# Reading a minibinder interface on an ArsR/SmtB transcription factor

The target is an ArsR/SmtB family transcription factor from Ensifer, possibly a single domain of it. Its binding site is mostly helical, mixing hydrophobic and charged side chains, and a 91-residue minibinder lies against it with two helices.

Target sequence: MIENEIFRALADPTRRAIFEKLADGSMNASALREGMDISQPAMSQHISVLRSAGLVKEQRQGRFVNYEVDPDGLAQVALWLAKYRAYWPARIEALKILLKDMDQ

Starting binder: SKFLEEILKELKEALEELKDYKKIAKGLLEILREQVEKEKDSKNKPRKQALIEIVEEDIEVLEEMMELLKALAKILEKLLKKEEEKEEKKQ

Co-folded model of the target and the binder:
């Protein structure tokens, strides 16, 4: 099993939508909530998960907090992708072999 | 940047690979279902039914992965577009 914070972080459609908004530009939590039917505590938790995965970083300017996509997180996407591309060919071959052995 | 372009290319290649693996897995599933239907008095029937469940789960994982990669590709395309707009302003 590929253990991956990025996969878990982006498995949620709401977090994907938040990340997509941030790809358009940095913004604060209130701006992110516009057009989304979620509470401020729920938005805070979603942002926390994205930050924990390294996909989003905080930019503090005095009393204002903005969020933006973290380029270092995208490097981790590339590493994760390389692992997953190796997995599926081997998996499919194992299934074919197992079926062949059952049926002769 | 060149880095983002390379990741986007890899994502698109991975998406095509997953589509192929899903097609193969669905073909295996179809073969298994036909074999189970014809398997009347063999101890192989429960084994083939278990494999059907495994392949069904693999197909679900493949589909979830494809949705994730599509979302990531959209995000990378947006980031690349913003980089191109910044470079045009400098020119």
């Amino acid at each position: 099993m590929i253990e991956n914070e990025i996969f878990r972080a982006l498995a949620d459609p709401t977090r994907r939508a938040i990340f997509e908004k941030l790809a358009d530009g940095s913004m604060n939590a209130s701006a992110l909530r516009e057009g989304m039917d979620i509470s401020q505590p729920a938005m805070s938790q979603h942002i926390s998960v994205l930050r924990s995965a390294g996909l989003v970083k905080e930019q503090r300017q005095g009393r204002f907090v903005n969020y933006e996509v973290d380029p270092d997180g995208l490097a981790q996407v590339a590493l994760w992708l390389a692992k997953y591309r190796a997995y599926w060919p081997a998996r499919i071959e194992a299934l074919k072999i197992l079926l062949k052995d059952m049926d002769q | 940047s060149k880095f983002l372009e390379e990741i986007l290319k890899e994502l698109k290649e991975a998406l095509e690979e997953l589509k192929d693996y899903k097609k193969i897995a669905k073909g295996l599933l179809e073969i298994l279902r036909e074999q189970v239907e014809k398997e009347k008095d063999s101890k192989n029937k429960p084994r083939k039914q278990a494999l059907i469940e495994i392949v069904e789960e693999d197909i679900e994982v493949l589909e979830e992965m494809m949705e994730l990669l599509k979302a990531l590709a959209k995000i990378l395309e947006k980031l690349l577009k913003k980089e191109e707009e910044k470079e045009e302003k400098k020119q």

Every structure and binding effect described here comes from computation, not measurement. Each candidate makes replacements in the parent sequence, the best binder so far, and takes over only by outperforming it.

## 1. What does L18F do?

Prediction: Affinity rises, and this becomes the parent sequence. On the binder's first helix, Leu18 rests against target Trp88. Phenylalanine keeps that contact and reaches target Tyr84 and Arg85, so its broad ring probably fills this aromatic patch better.

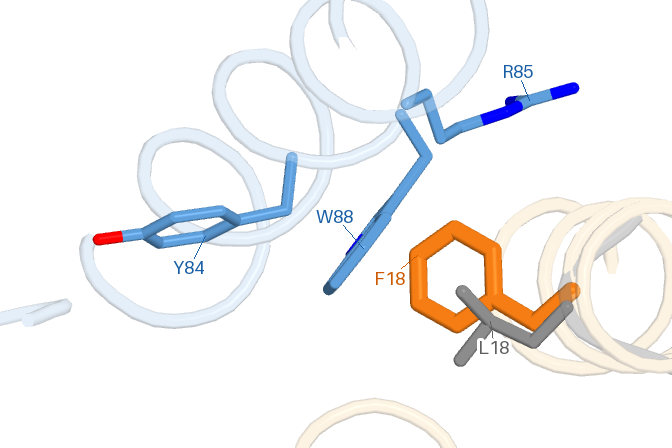
L18F beside target Tyr84, Arg85 and Trp88, with the old side chain gray, the new one orange and target residues blue. The close-ups each come from a single predicted structure, whose polar contacts are dashed; the text goes by what most predictions agree on, which may be fewer bonds.

## 2. How does A25F/L79N fare?

Prediction: It underperforms in silico. Binder Phe25 reaches target Trp88, Arg91, Ile92 and Leu95, where alanine only grazes Ile92. On the second helix, Asn79 still meets target Ala23, but binder Lys74 loses its salt bridge to target Glu20. Added contact is no guarantee of improvement.

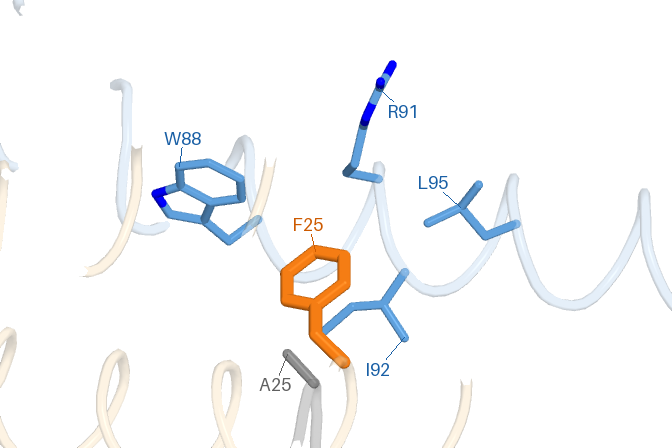
A25F with target Trp88, Arg91, Ile92 and Leu95.

## 3. What comes of E10S?

Prediction: Binding is essentially unchanged. Both glutamate and serine merely brush target Leu81 and Arg85, suggesting that this charge contributes little.

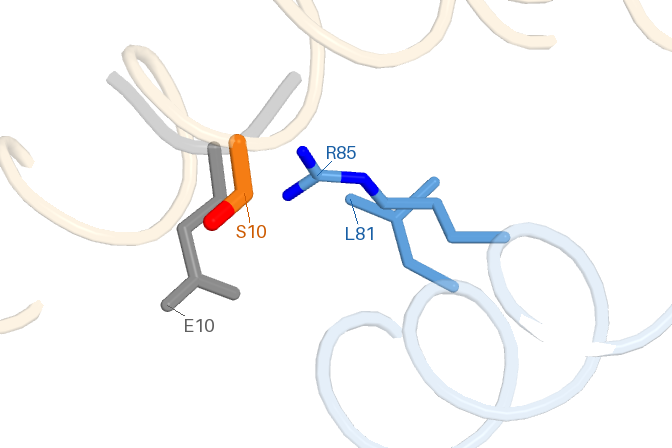
E10S with target Leu81 and Arg85.

## 4. What about I7L/E13W/A14W/Y21I?

Prediction: This is expected to be a much weaker binder. Binder Leu7 keeps the old contacts and Trp14 adds target Tyr84, but Ile21 lets go of target Ile92. Target Arg85 also loses its salt bridges to binder positions 13 and 17, possibly because the tryptophans both remove an acid and crowd the area.

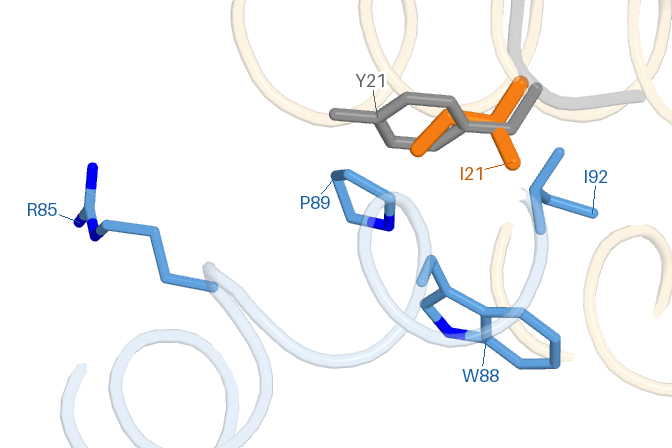
Y21I with target Arg85, Trp88, Pro89 and Ile92.

## 5. How does I7M/E13G/F18Y/A25D compare?

Prediction: Affinity falls. Binder Met7 adds target Val77, while Asp25 stays marginal. Binder Tyr18 hydrogen-bonds to the backbone of target Tyr84 but packs only against Trp88. Gly13 gives up a salt bridge to target Arg85, which binder Glu10 picks up. Glycine may also loosen the helix, though no single cause is isolated.

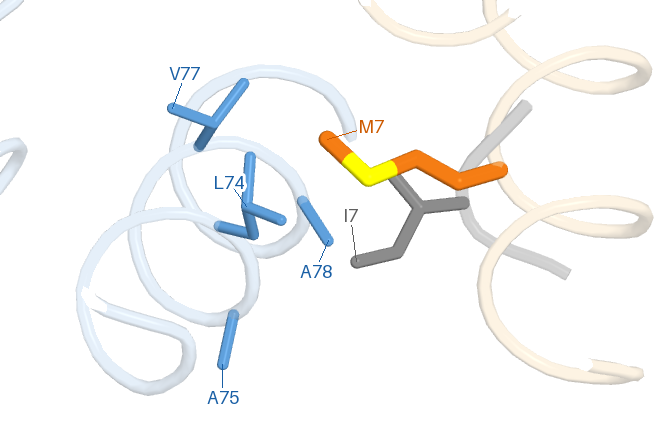
I7M with target Leu74, Ala75, Val77 and Ala78.

## 6. What is the effect of E17L?

Prediction: Binding is sharply reduced. Binder Glu17 forms a salt bridge with target Arg85, which leucine cannot do, and binder Ala14 loses its contact with that arginine too. The charge pair appears to matter in this parent sequence.

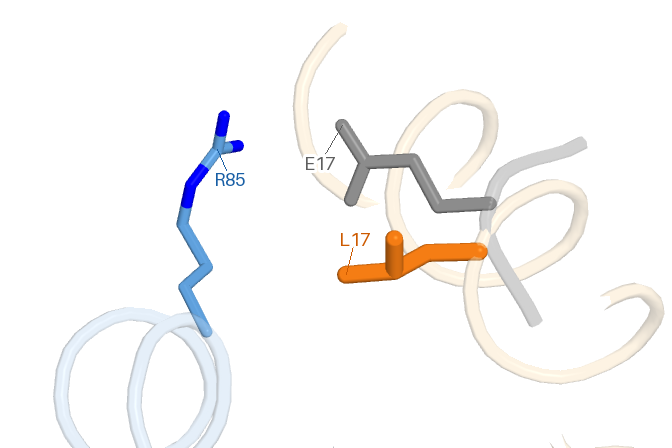
E17L with target Arg85.

## 7. What happens with L28F/A71L?

Prediction: Affinity holds about level. Binder position 28 expands from target Lys96 to Ile92, Leu95 and Leu99 as well. Binder Leu71 packs against target Leu10, Arg16 and Glu20, where alanine hardly reaches Arg16. Losses elsewhere, including binder Ile7's contacts with target Leu74 and Ala78, may offset these gains.

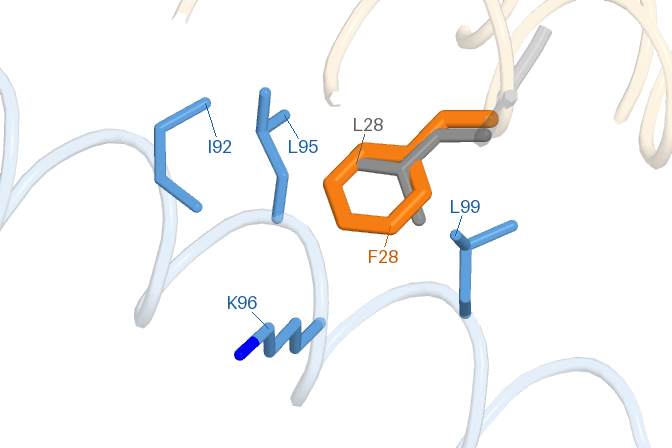
L28F with target Ile92, Leu95, Lys96 and Leu99.

## 8. What does F3M do?

Prediction: Binding stays much the same. Binder Phe3 lies on target Leu74 and Ala75, while methionine only skims the surface. Binder Leu4 picks up Leu74, perhaps compensating.

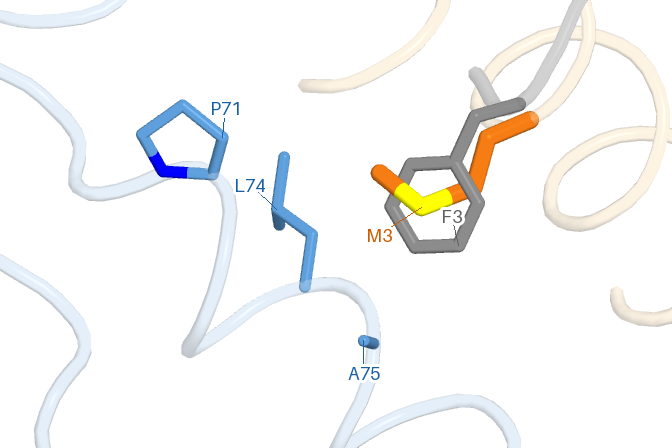
F3M with target Pro71, Leu74 and Ala75.

## 9. How does I54V/M65N/L68V/L79P fare?

Prediction: It underperforms by a wide margin in silico. Binder position 54 stays peripheral. Asn65 hydrogen-bonds to target Trp88, but both it and binder Val68 lose target Trp80, and Pro79 leaves target Ala23. Thinner hydrophobic packing and a helix-disrupting proline are both plausible causes.

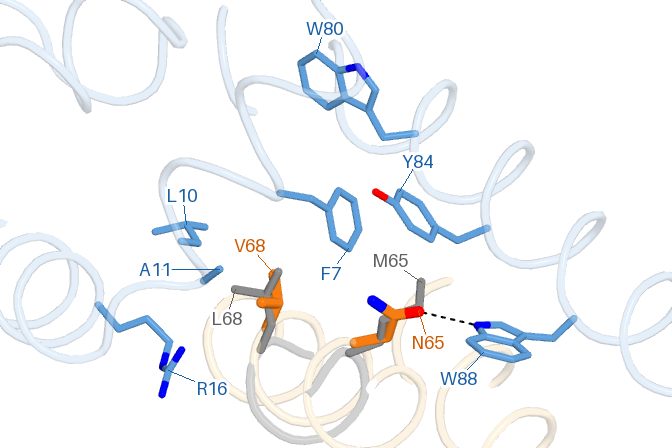
M65N and L68V with target residues including Phe7, Leu10, Trp80, Tyr84 and Trp88.

## 10. What comes of L11F/L32I/L51F/I75V?

Prediction: The set is expected to enhance affinity and becomes the parent sequence. Binder Phe11 adds target Val77 and Ala78 to Leu81, and Phe51 adds target Leu95 to Leu98, Leu99 and Met102. Binder Ile32 stays on target Leu99, while the smaller Val75 gains target Ala23 and Val69. A closer hydrophobic fit is the likely reason, with the credit belonging to the group.

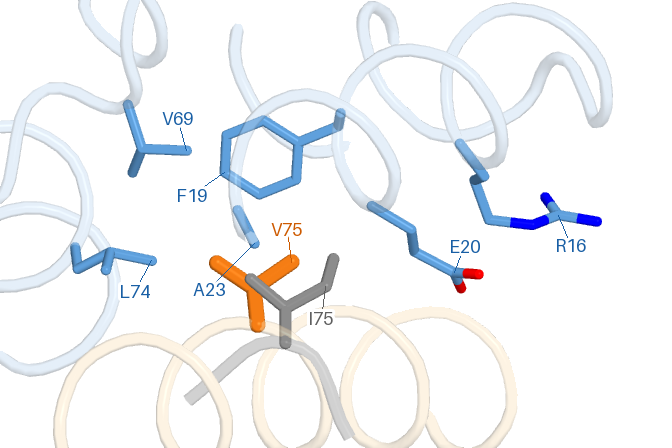
I75V with target residues including Phe19, Glu20, Ala23 and Val69.

## 11. What about I7M/K82R?

Prediction: There is no clear change in affinity. Binder Met7 trades target Ala75 for Leu74. Binder Arg82 stays against target Asp24 and hydrogen-bonds to the Ala23 backbone. Both replacements preserve their side chain's character, which may explain the tie.

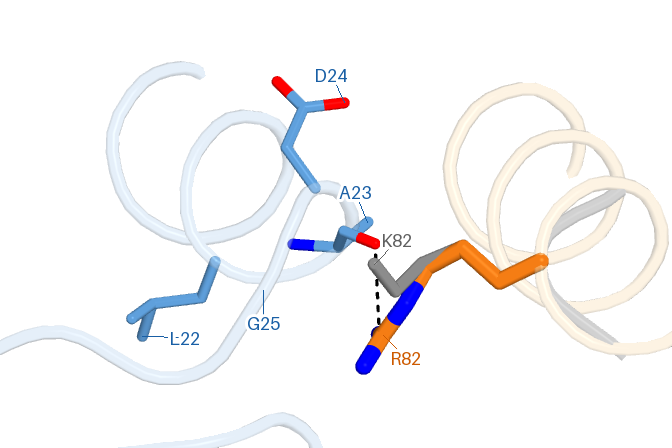
K82R with target Leu22, Ala23, Asp24 and Gly25.

## 12. What does L28F/A71L do in this parent sequence?

Prediction: The pair outperforms in silico and is carried forward. Binder Phe28 adds target Ile92 to Leu95, Lys96 and Leu99, and Leu71 adds target Leu10 and Glu20 to Arg16. The new side chains make the same contacts as in candidate 7, but binder Ile7 now keeps its own. Their benefit seems to depend on the surrounding sequence.

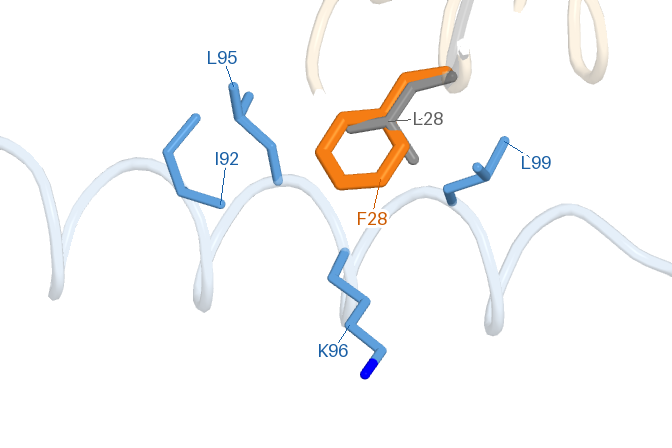
L28F with target Ile92, Leu95, Lys96 and Leu99.

## 13. What is the effect of F3Y?

Prediction: Binding is about the same. Either ring rests on target Ala75, and the added hydroxyl finds no evident partner.

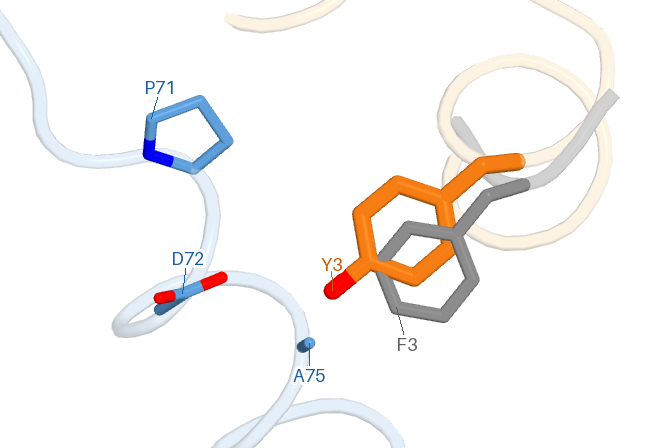
F3Y with target Pro71, Asp72 and Ala75.

## 14. How does L4A/E10D/K48N/L68F compare?

Prediction: A weaker binder is expected. Binder positions 4 and 10 have little contact before or after, and Phe68 adds target Ile6 and Val77. However, the shorter Asn48 pulls back from target Met102, as does binder Arg47. That loosening may outweigh the ring's gains.

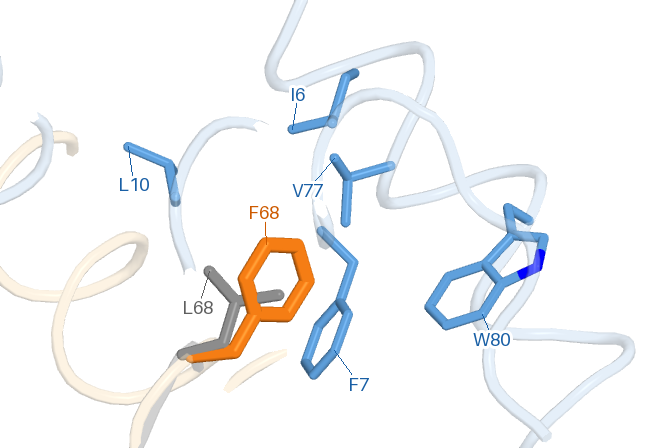
L68F with target Ile6, Phe7, Leu10, Val77 and Trp80.

## 15. What happens with E17I/F18Y/E64K/K78G?

Prediction: Affinity is roughly unchanged. Binder Ile17 trades the salt bridge with target Arg85 for packing on Pro89, and Tyr18 retains only target Trp88. Binder Gly78 drops a salt bridge to target Asp24, while position 64 stays off the interface. The contacts do not explain the tie, but Glu17 is evidently not always essential.

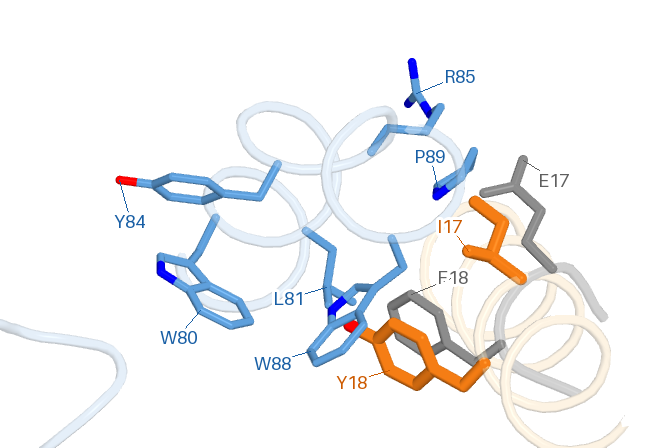
F18Y and E17I with target residues including Tyr84, Arg85, Trp88 and Pro89.

## 16. What does L79M do?

Prediction: Binding is effectively unchanged. Methionine keeps leucine's contact with target Val69 and extends to Leu74, so either greasy side chain seems adequate.

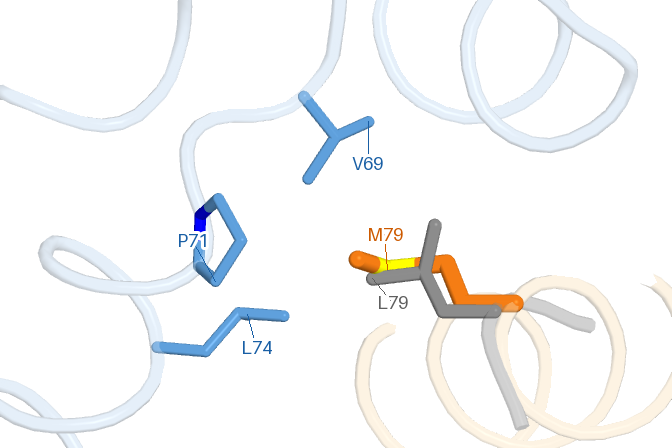
L79M with target Val69, Pro71 and Leu74.

## 17. What comes of E17L/Y21D?

Prediction: The pair is expected to reduce affinity. Binder Leu17 makes no lasting target contact, and binder Glu13 also loses its salt bridge to target Arg85. Binder Asp21 gives up target Pro89 and puts a charge beside Trp88 and Ile92, probably a poor match. Unlike Ile17 earlier, leucine gains no packing in return.

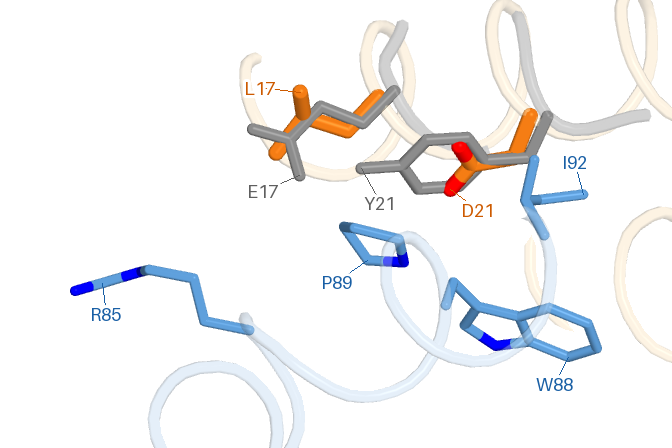
Y21D and E17L with target Arg85, Trp88, Pro89 and Ile92.

## 18. How does A14W/Q35F/L68R/L72M fare?

Prediction: Affinity drops. Binder Phe35 gains packing on target Leu99, Met102 and Asp103, and Met72 trades target Phe19 for Phe7 and Leu10. Binder Trp14 reaches nothing new, while neighboring Glu13 loses its salt bridge. Binder Arg68 hydrogen-bonds to the backbone of target Phe7 but sits near target Arg16, where repulsion may contribute.

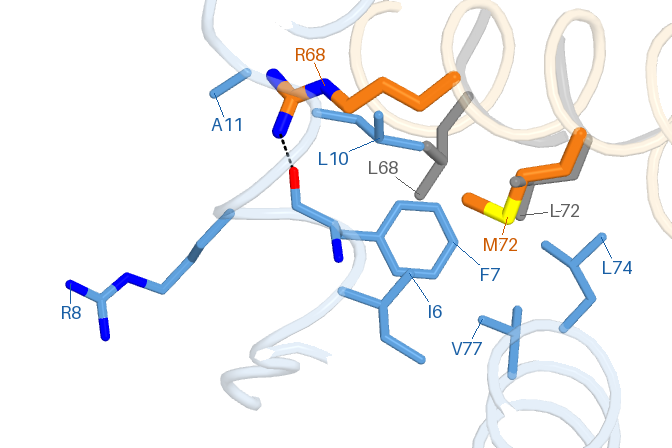
L72M and L68R with target residues including Phe7, Leu10, Ala11, Leu74 and Val77.

## The resulting binder

The best design is candidate 12, combining L18F, L11F/L32I/L51F/I75V and L28F/A71L. It far outperforms the starting binder in silico, with a confidently predicted interface.

Final binder: SKFLEEILKEFKEALEEFKDYKKIAKGFLEIIREQVEKEKDSKNKPRKQAFIEIVEEDIEVLEEMMELLKLLAKVLEKLLKKEEEKEEKKQ

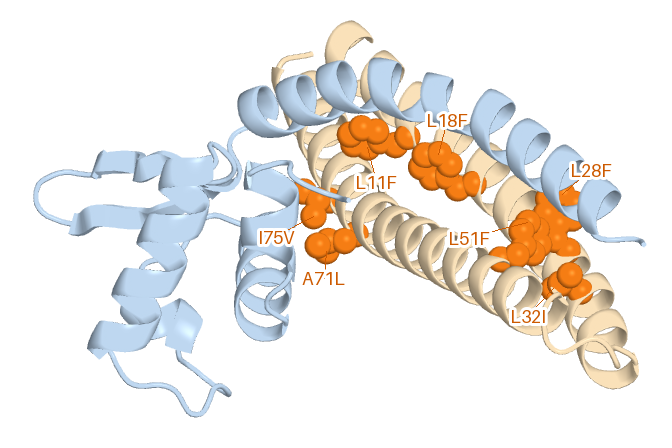
The final complex, with the target pale blue, the binder pale orange and side chains that differ from the start shown as orange spheres.

## What this target wants

The predictions favor broad hydrophobic coverage: binder Phe11 over target Val77, Ala78 and Leu81, Phe18 and Tyr21 around target Trp88, and Phe28, Ile32 and Phe51 along the target's Leu95 to Met102 stretch. Binder Met65, Leu68, Leu71, Leu72 and Val75 cover the face bearing target Phe7, Leu10 and Phe19. Among the improvements, only L18F is demonstrated alone.

Charges complement that packing, with binder Glu13 and Glu17 facing target Arg85, Asp58 facing Arg91, and Lys74 and Lys78 facing Glu20 and Asp24. Binder positions 3 and 10 tolerate some variation.

The clearest replacement to avoid is leucine at binder position 17. The predictions also lean against tryptophan at 14, smaller residues at 21, asparagine at 65, replacing Leu68 and proline at 79, though these appear only alongside other changes.